# Fitting a minibinder to a strand edge and helical face of Rep

This site on protein Rep from Gammaproteobacteria poses a mixed chemical problem. A strand offers polar backbone groups that need well-aligned hydrogen-bond partners, while the helices beside it present oily and aromatic side chains bordered by charges. A binder has to meet both surfaces with one small fold.

Target sequence: VRHCPICQWRFSLRWQAHFYHSLPRVAADYPDARWLFLTLTVRNCPITELGDTLTVMNAAFQRLKDRKEFRGVLGWVRTTEVTRGKDGSAHPHFHTLLMVSPSMLSGDGYVKHARWVELWRDCLRVE

Starting binder, 63 residues: GIIMIVKIRDEDVAVIIEVGGKNDRFNYLVADFIYNQIDSKYYDVELYEYDPKTKKLTFLKSK

Co-folded model of the target and the binder:
């Protein structure tokens, strides 16, 4: 799908504020929660290999969730999107919104964006 | 976790949205919020609970 409402709003401060205020029970349970956006992808693949590629990506995501750096993640929303290259190949993406504890942005659990990219690459390679 | 299937009306295209995390009630609340933000005028939306151990989907609601 070319147009996903979640993908349009994932990096917007307005979306984050709207989300927080629209779910009072979430605000009560996690008053200090913060949001981190990650796009996780792989190289383009032939359309005929897309299913296997998504299986690999799903396995890699499970490994990512098991990493110690993921411990501060309270919840996540993952959208699967596939775009087409000009040669007809597939380019699958996970657009991932992470709800994190504040320590993941400025404390002992801090993980900078480049580290998330490195972790994803590691999770893809190992299996 | 929670799986949401969002289909663009009148097209053979769907978007899969998965919601997970440490708290099952929280996962549903987040999924329900997203569900309510999607305009059913343009999209068919289905919400399921997904048990990864049994690989079973349990229908929750649709619009």
């Amino acid at each position: 799908v070319r147009h996903c409402p979640i993908c349009q709003w994932r990096f917007s401060l307005r979306w984050q504020a709207h989300f927080y205020h629209s779910l009072p029970r979430v605000a009560a349970d996690y008053p200090d929660a913060r949001w981190l956006f990650l796009t996780l992808t792989v190289r383009n693949c032939p359309i005929t290999e897309l299913g296997d590629t998504l299986t690999v990506m799903n396995a890699a995501f499970q490994r990512l969730k098991d990493r110690k750096e993921f411990r501060g993640v309270l919840g996540w929303v993952r959208t699967t999107e596939v775009t087409r290259g000009k040669d007809g190949s597939a380019h699958p993406h996970f657009h991932t919104l992470l709800m994190v504890s504040p320590s993941m942005l400025s404390g002992d659990g801090y993980v900078k964006h480049a580290r998330w990219v490195e972790l994803w690459r590691d999770c893809l390679r190992v299996e | 976790g929670i799986i949401m299937i969002v289909k663009i009306r009148d097209e053979d295209v769907a978007v899969i949205i998965e919601v997970g995390g440490k708290n099952d009630r929280f996962n549903y609340l987040v999924a329900d919020f997203i569900y309510n933000q999607i305009d059913s005028k343009y999209y068919d939306v289905e919400l399921y609970e997904y048990d990864p151990k049994t690989k079973k989907l349990t229908f929750l609601k649709s619009k």

All structures and binding outcomes here come from computation, and none is a measurement. The starting binder pairs its second strand with the target strand running from Leu74 to Thr80 and lays its first helix alongside. Each candidate is a set of binder mutations, chosen by a script and made on the running best, which is initially the starting design.

## The paired strand and its neighbours

What does I16T/E18L/L29M do? On the binder's second strand, Ile16 hydrogen-bonds backbone to backbone with target Thr80. Glu18 does the same with target Arg78, forms a salt bridge with it and rests against target Trp76. Leu29, in the binder's helix, meets target Val26.

Prediction: The combination is predicted to be harmful. Met29 adds contact with target Arg25, but Thr16 loses the backbone bond and Leu18 cannot form the salt bridge. These polar losses probably outweigh the extra packing.

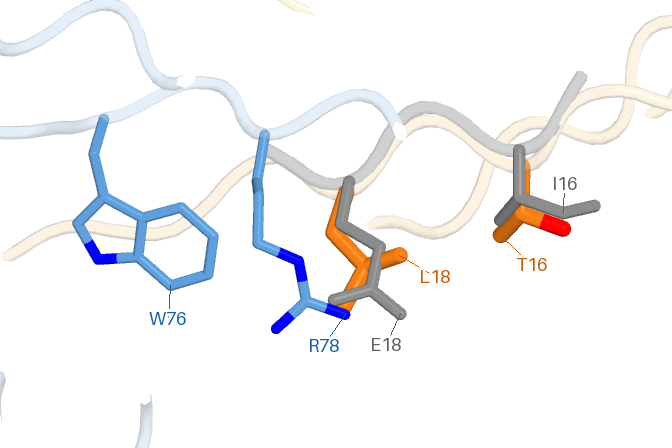
E18L and I16T near target Trp76 and Arg78, with old side chains in gray, new ones in orange and target residues in blue. These views use one predicted model apiece and draw its polar contacts as dashes; only those that persist from model to model count as bonds in the text.

How does G20E/K22E/R25K fare? Binder Gly20 pairs with the backbone of target Trp76, Lys22 in the following loop bonds to the backbones of target Arg71 and Leu74, and Arg25 in the helix forms a salt bridge with target Asp29.

Prediction: It comes out far behind in the prediction, with no trustworthy placement on the target. Adding a side chain at Gly20 and reversing the neighbouring charge could each disturb this end of the strand.

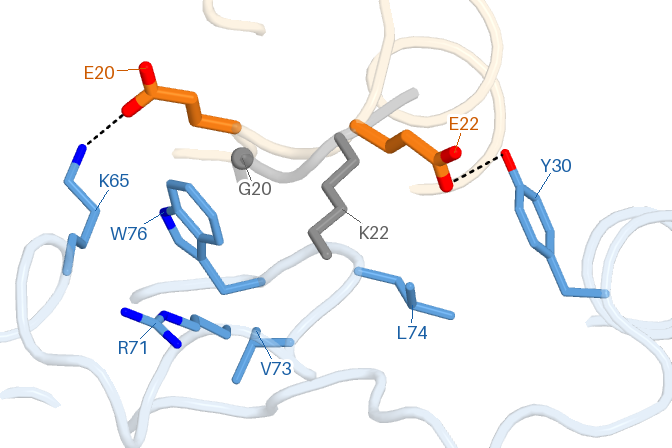
K22E and G20E with target Tyr30, Lys65, Arg71, Val73, Leu74 and Trp76.

What about I17L/R25Q/Y43S? Binder Ile17 lies against target Thr79, Arg25 pairs with target Asp29, and Tyr43, in a loop, leans on target Pro5.

Prediction: These mutations are predicted to be damaging. Leu17 reaches further, adding target Trp9 and Val77, but neutral Gln25 gives up the salt bridge and small Ser43 falls out of contact. Either loss may be responsible.

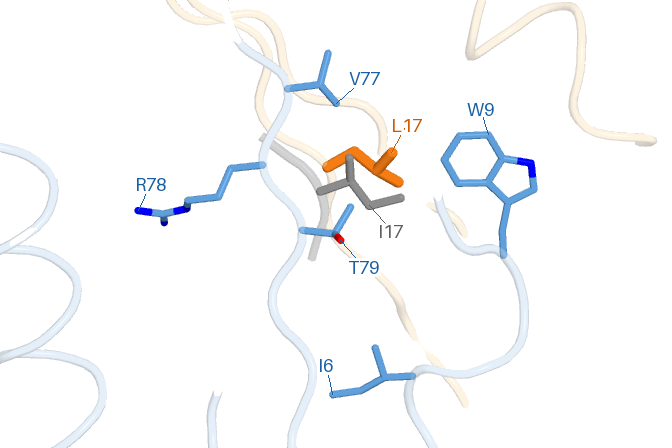
I17L among target Ile6, Trp9, Val77, Arg78 and Thr79.

Where does E18Q/I34Q/Y43K land? It changes binder Glu18, the partner of target Arg78, along with helix residue Ile34, which sits against target Val77, and Tyr43, beside target Pro5.

Prediction: This candidate lands behind in the prediction, and its position on the target is uncertain. Glutamine keeps glutamate's shape without its charge, and the other mutations put polar groups at nonpolar contacts. Any of them could matter.

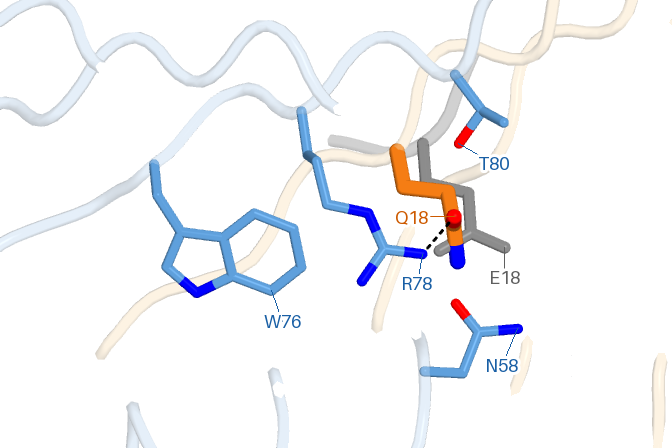
E18Q with target Asn58, Trp76, Arg78 and Thr80.

## The helix face and the strand beside it

What happens with V13L/L29M/V30M? Binder Val13, on the second strand, has no lasting partner. In the helix, Leu29 touches target Val26 and Val30 touches target Phe19.

Prediction: The set is predicted to be advantageous and becomes the running best. Met30 extends from target Phe19 to Val26, Trp35 and Val77, while Met29 moves to target Arg25 and Leu13 stays clear. A long, flexible side chain at position 30 plausibly fills a hollow between the target's helix and strands, though its effect is not isolated.

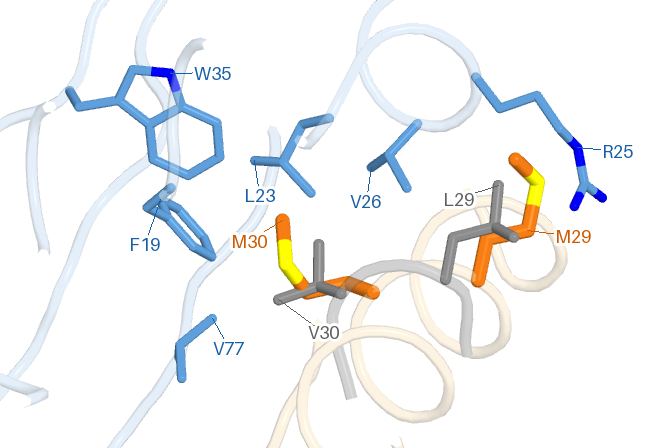
V30M and L29M with target Phe19, Leu23, Arg25, Val26, Trp35 and Val77.

What follows from R9K/E18L/K41R? Binder Arg9, on the first strand, and Lys41, in a loop, make no regular contact with the target. Glu18 holds its salt bridge to target Arg78.

Prediction: The result is predicted to be very harmful. Leu18 keeps the backbone bond and lies against target Trp76 and Arg78, but the charge pair is gone. Binder Ile3 also loses its contact with target Trp76, although some packing appears elsewhere. Since the other mutations preserve charge and stay off the interface, E18L is the likeliest cause.

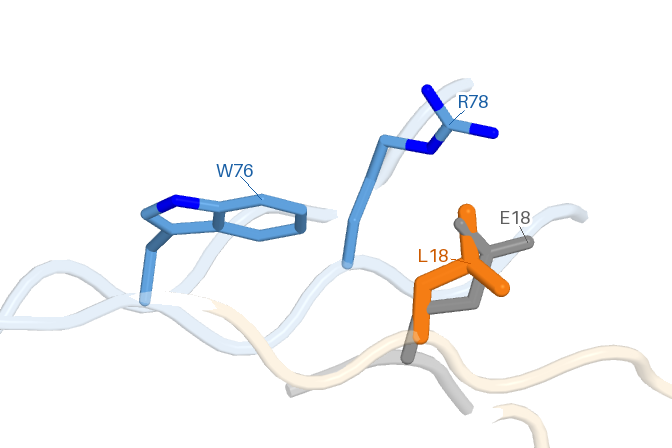
E18L beside target Trp76 and Arg78.

How does E18L/N23S/M30V compare? Besides binder Glu18 at target Arg78, it changes loop residue Asn23, which hydrogen-bonds to target Tyr30, and Met30, which spans target Phe19, Val26, Trp35 and Val77.

Prediction: It falls well behind in the prediction. The salt bridge disappears again, Ser23 only grazes target Tyr30, and Val30 just reaches target Val77. Binder Ile3 and Phe26 lose aromatic contacts too, so strand and helix both appear to loosen.

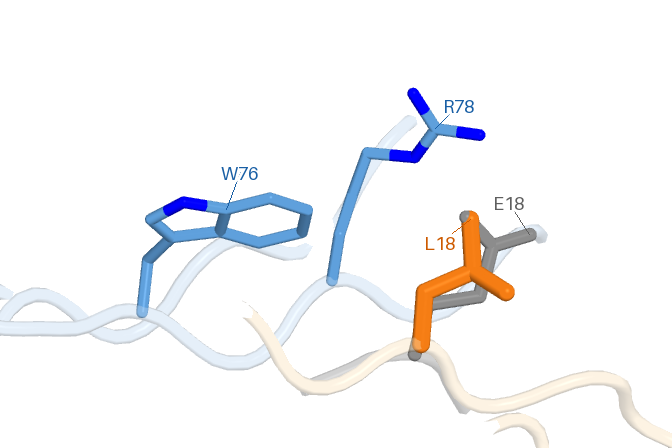
E18L shown with target Trp76 and Arg78.

What is the effect of L13Q/G20A/F26M? Binder Leu13 has no settled contact, Gly20 pairs with target Trp76, and Phe26 in the helix nestles against target Val26, Tyr30 and Met99.

Prediction: The effect is predicted to be severely damaging. Gln13 skims target Val1 and Cys4, and Met26 keeps the phenylalanine's partners. Ala20 retains the backbone bond and now presses on target Trp76, which loses its packing with binder Ile3 and Glu18. Even a methyl group may crowd this spot, though losing the ring at position 26 could also contribute.

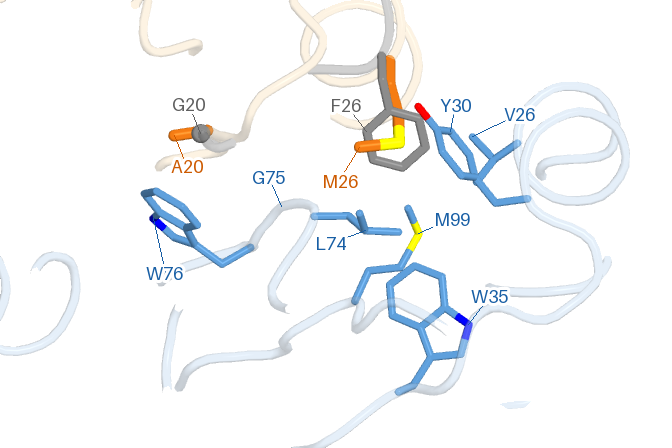
F26M and G20A with target Val26, Tyr30, Trp35, Leu74, Gly75, Trp76 and Met99.

## The helix and its flanking loops

What does K22Q/N23V/I34R bring? Binder Lys22 bonds to the backbones of target Arg71 and Leu74, Asn23 bonds to target Tyr30, and Ile34 covers target Val77.

Prediction: It is predicted to be highly harmful, and no reliable complex emerges. Arginine brings a charge to a nonpolar contact, a plausible cost on top of the altered hydrogen bonding in the loop.

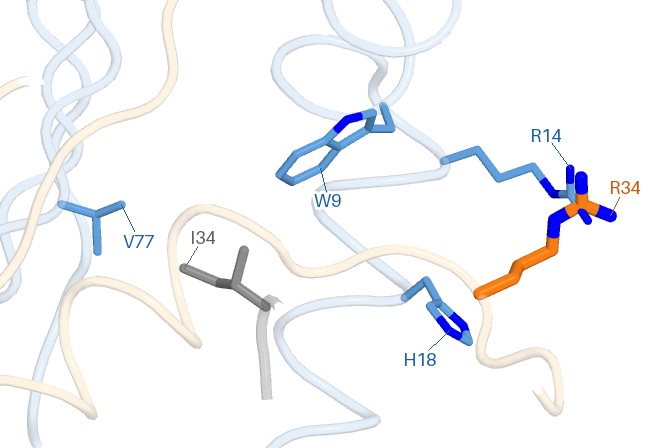
I34R overlaid on the earlier design's pose, with target Trp9, Arg14, His18 and Val77.

How about V15I/M30V/I38T? Binder Val15, on the second strand, brushes target Thr79, and Ile38, just past the helix, brushes target Ile6. Met30 occupies the hollow by target Phe19 and Val77.

Prediction: The candidate comes out far behind in the prediction, without a dependable binding geometry. Shortening Met30 is a natural suspect, but the starting design docks with valine there, so the other mutations probably contribute.

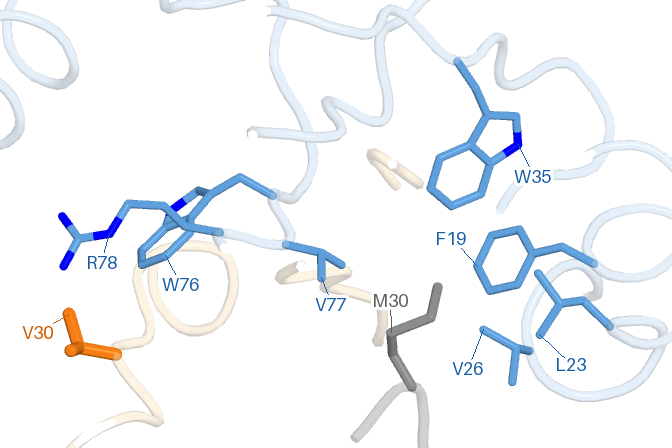
M30V laid onto the earlier design's pose, with target Phe19, Leu23, Val26, Trp35, Trp76, Val77 and Arg78.

What comes of G20T/N23R/F33E? Binder Gly20 pairs with target Trp76, Asn23 bonds to target Tyr30, and Phe33 in the helix lies across target Phe19, Ser22 and Leu23.

Prediction: These mutations are predicted to be very damaging, and the binder shifts. Glu33 leaves target Phe19 and bonds to the backbones of target Arg25 and Val26, while Arg23 hardly meets target Tyr30. Thr20 leans on target Trp76 as binder Ile3 and Glu18 lose that packing. The new hydrogen bonds seem a poor exchange for an aromatic contact and an uncrowded strand.

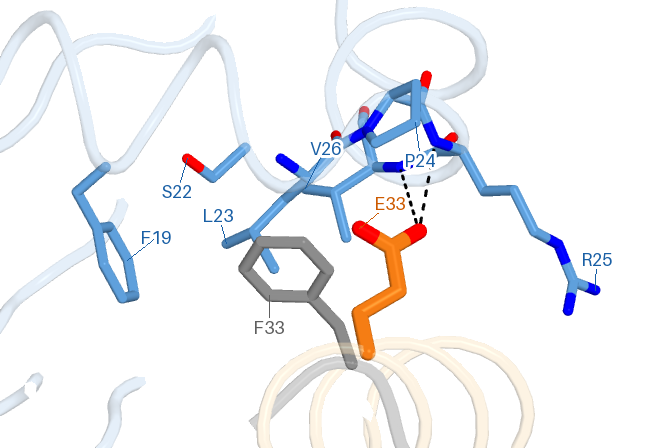
F33E with target Phe19, Ser22, Leu23, Pro24, Arg25 and Val26.

Where does L13Y/I34L/I38P stand? Binder Leu13 is free of the target, Ile34 rests on target Val77, and Ile38 lightly touches target Ile6.

Prediction: It stands far behind in the prediction, with the binder displaced. Tyr13 finds target Pro5, Leu34 keeps target Val77 and Pro38 has no partner, while binder Ile2 replaces Ile3 against target Trp76. The contacts do not clearly explain so large a drop, but proline may distort the backbone after the helix.

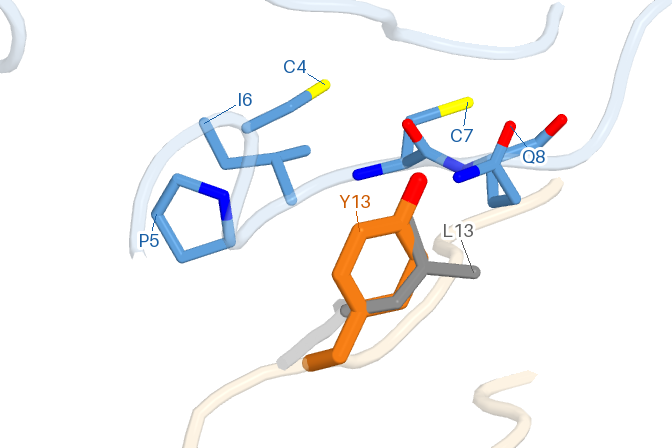
L13Y near target Cys4, Pro5, Ile6, Cys7 and Gln8.

What do we get from I17E/E18W/F33Y? Binder Ile17 contacts target Thr79, Glu18 pairs with target Arg78, and Phe33 covers target Phe19, Ser22 and Leu23.

Prediction: The trio is predicted to be strongly harmful and yields no credible docking. It removes the acid that faces target Arg78 and puts a charge and a hydroxyl at packing positions, all plausible liabilities.

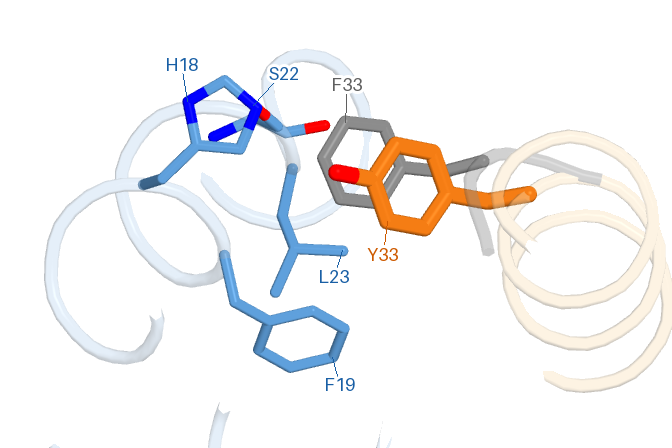
F33Y with target His18, Phe19, Ser22 and Leu23.

What does A14S/N23S/A31G change? Binder Ala14, on the second strand, and Ala31, in the helix, have no consistent target partners. Asn23 hydrogen-bonds to target Tyr30.

Prediction: This candidate comes out ahead in the prediction and takes over as the running best. Ser14 and Gly31 remain out of contact, Ser23 only skims target Tyr30 and Leu74, and binder Phe26 gains target Gly75. The hydrogen bond from Asn23 thus looks dispensable. Smaller side chains may let the helix settle differently, but the contacts do not really account for the gain.

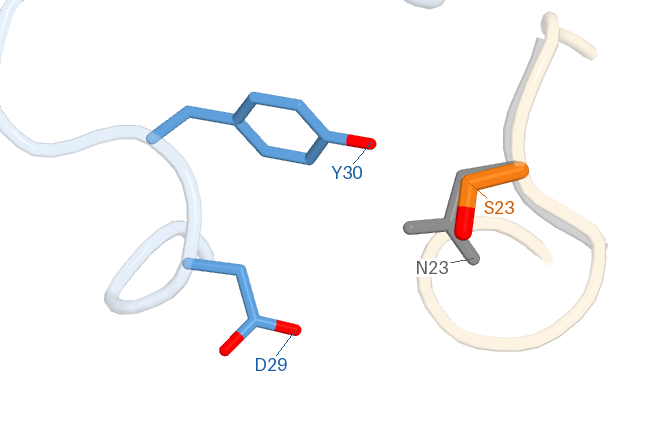
N23S beside target Asp29 and Tyr30.

## The hydrophobic hollow and the binder's strands

How does E11W/V15I/M30F perform? Binder Glu11, in a loop, just reaches target Arg2, and Val15 grazes target Thr79. Met30 now contacts target Phe19, Val26 and Val77.

Prediction: It is predicted to be harmful. Trp11 finds no partner and Ile15 meets target Ile6. Phe30 keeps target Phe19 and Val77 and trades Val26 for Leu23 and Trp35, while binder Phe26 loses target Gly75. A rigid ring may fit the hollow less comfortably than methionine.

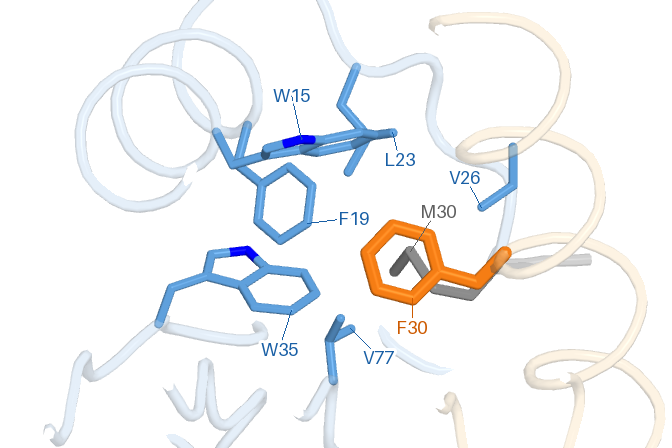
M30F among target Trp15, Phe19, Leu23, Val26, Trp35 and Val77.

What results from V19I/G20R/I34R? Binder Val19, on the second strand, sits against target Val77, Gly20 pairs with target Trp76, and Ile34 now touches target Trp15, Phe19 and Val77.

Prediction: The result is predicted to be heavily damaging, with no convincing placement of the binder. One arginine adds bulk beside target Trp76 and the other brings charge into an oily cluster. Either seems a likelier cause than the modest V19I.

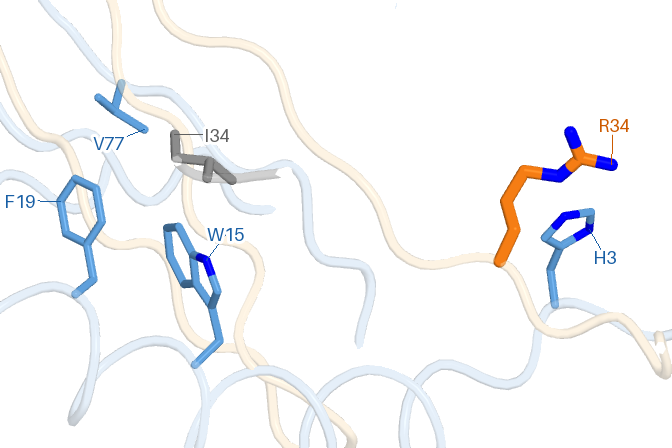
I34R superimposed on the earlier design's pose, with target His3, Trp15, Phe19 and Val77.

What about I8V/E11K/G20E? Binder Ile8, on the first strand, contacts target Phe11, Glu11 lies at the edge of target Arg2, and Gly20 pairs with target Trp76.

Prediction: This set ends up far behind in the prediction. Glu20 keeps the backbone bond, rests on target Trp76 and even forms a salt bridge with target Lys65. However, Val8 and Lys11 are out of contact, and binder Met30 loses target Phe19. The new charge pair apparently cannot offset lost packing and possible crowding at position 20.

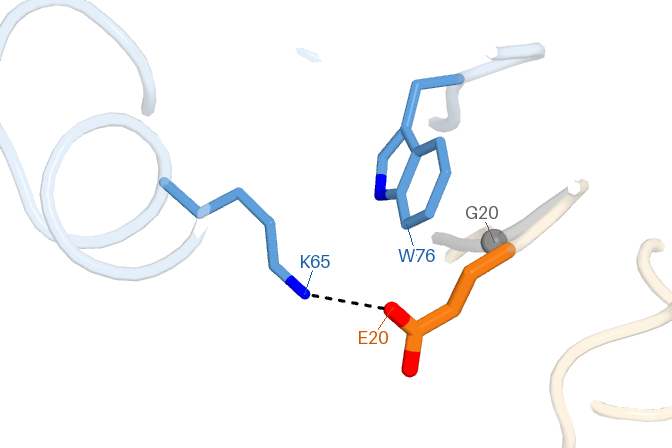
G20E with target Lys65 and Trp76.

How does I3A/L13M/V15A turn out? Binder Ile3, on the first strand, lies against target Trp76, while Leu13 and Val15 make glancing contact with target Gln8 and Thr79, respectively.

Prediction: It is predicted to be very harmful. Met13 gains target Cys4, but Ala3 no longer reaches target Trp76 and Ala15 only brushes target Thr80. Alanine also favors strands less than isoleucine or valine does, so the binder's own sheet may suffer.

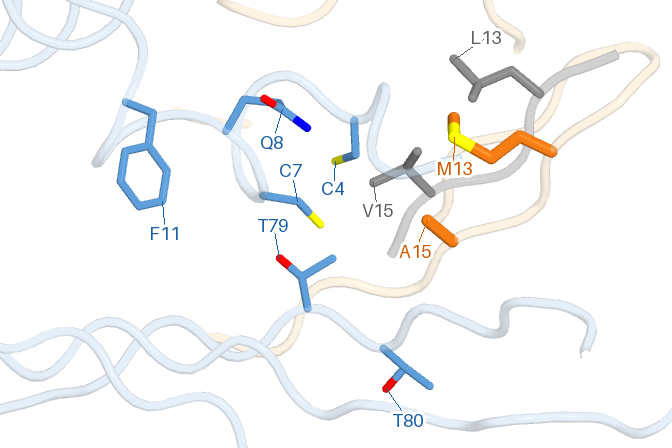
L13M and V15A with target Cys4, Cys7, Gln8, Phe11, Thr79 and Thr80.

What does I3W/E18F/M30Y do? Binder Ile3 and Glu18 both lie against target Trp76, with Glu18 also paired to target Arg78. Met30 meets target Phe19, Val26 and Val77.

Prediction: The candidate trails far behind in the prediction, and its bound arrangement is unreliable. The large rings may overfill these spaces, phenylalanine cannot make the salt bridge, and tyrosine brings a hydroxyl to a nonpolar hollow.

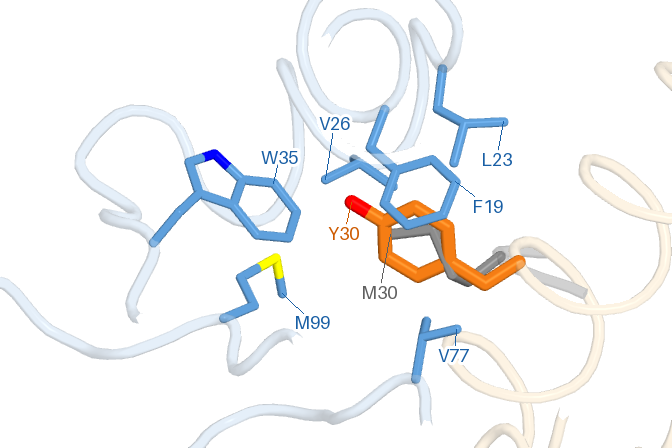
M30Y placed on the earlier design's pose, with target Phe19, Leu23, Val26, Trp35, Val77 and Met99.

## What this target wants

The best design overall combines V13L/L29M/V30M with A14S/N23S/A31G. It comes out far ahead of the start in the prediction, with a confidently modelled interface.

Final binder: GIIMIVKIRDEDLSVIIEVGGKSDRFNYMMGDFIYNQIDSKYYDVELYEYDPKTKKLTFLKSK

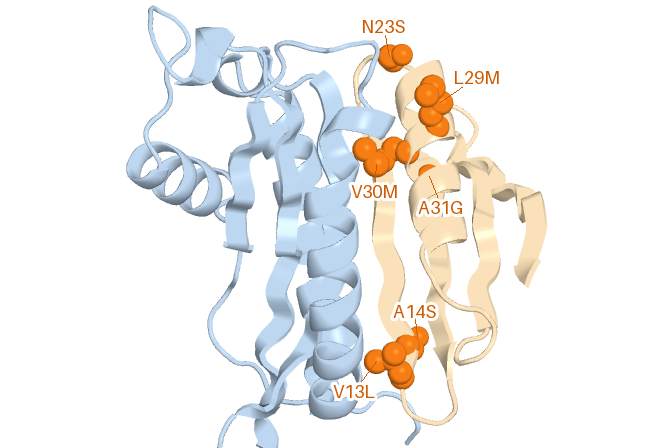
The whole final complex, with the target in pale blue, the binder in pale orange and side chains that differ from the start as orange spheres.

Every candidate carries several mutations, so preferences at single positions are inferences. The predictions favor an intact strand pairing, with binder residues 16, 18, 20 and 22 bonded to the backbones of target Thr80, Arg78, Trp76 and Leu74. They favor glutamate at binder position 18, facing target Arg78, and glycine at position 20, since every candidate replacing either falls behind. Binder Arg25, opposite target Asp29, supplies another charge pair that seems worth keeping.

Beside the strand, the predictions favor hydrophobic side chains that fit. Binder Phe26 meets target Tyr30, Trp35 and Met99, while flexible Met30, Phe33 and Ile34 gather around target Phe19. Binder Ile17 and Val19 cover target Thr79 and Val77, Ile3 rests on target Trp76, and Ile8 and Ile38 meet target Phe11.

The predictions disfavor polar or charged groups at binder positions 33 and 34, valine or an aromatic ring in place of Met30, any side chain at position 20, and trimming the hydrophobic residues of the first strand. New contacts at the margins do not appear to repay losses in this core.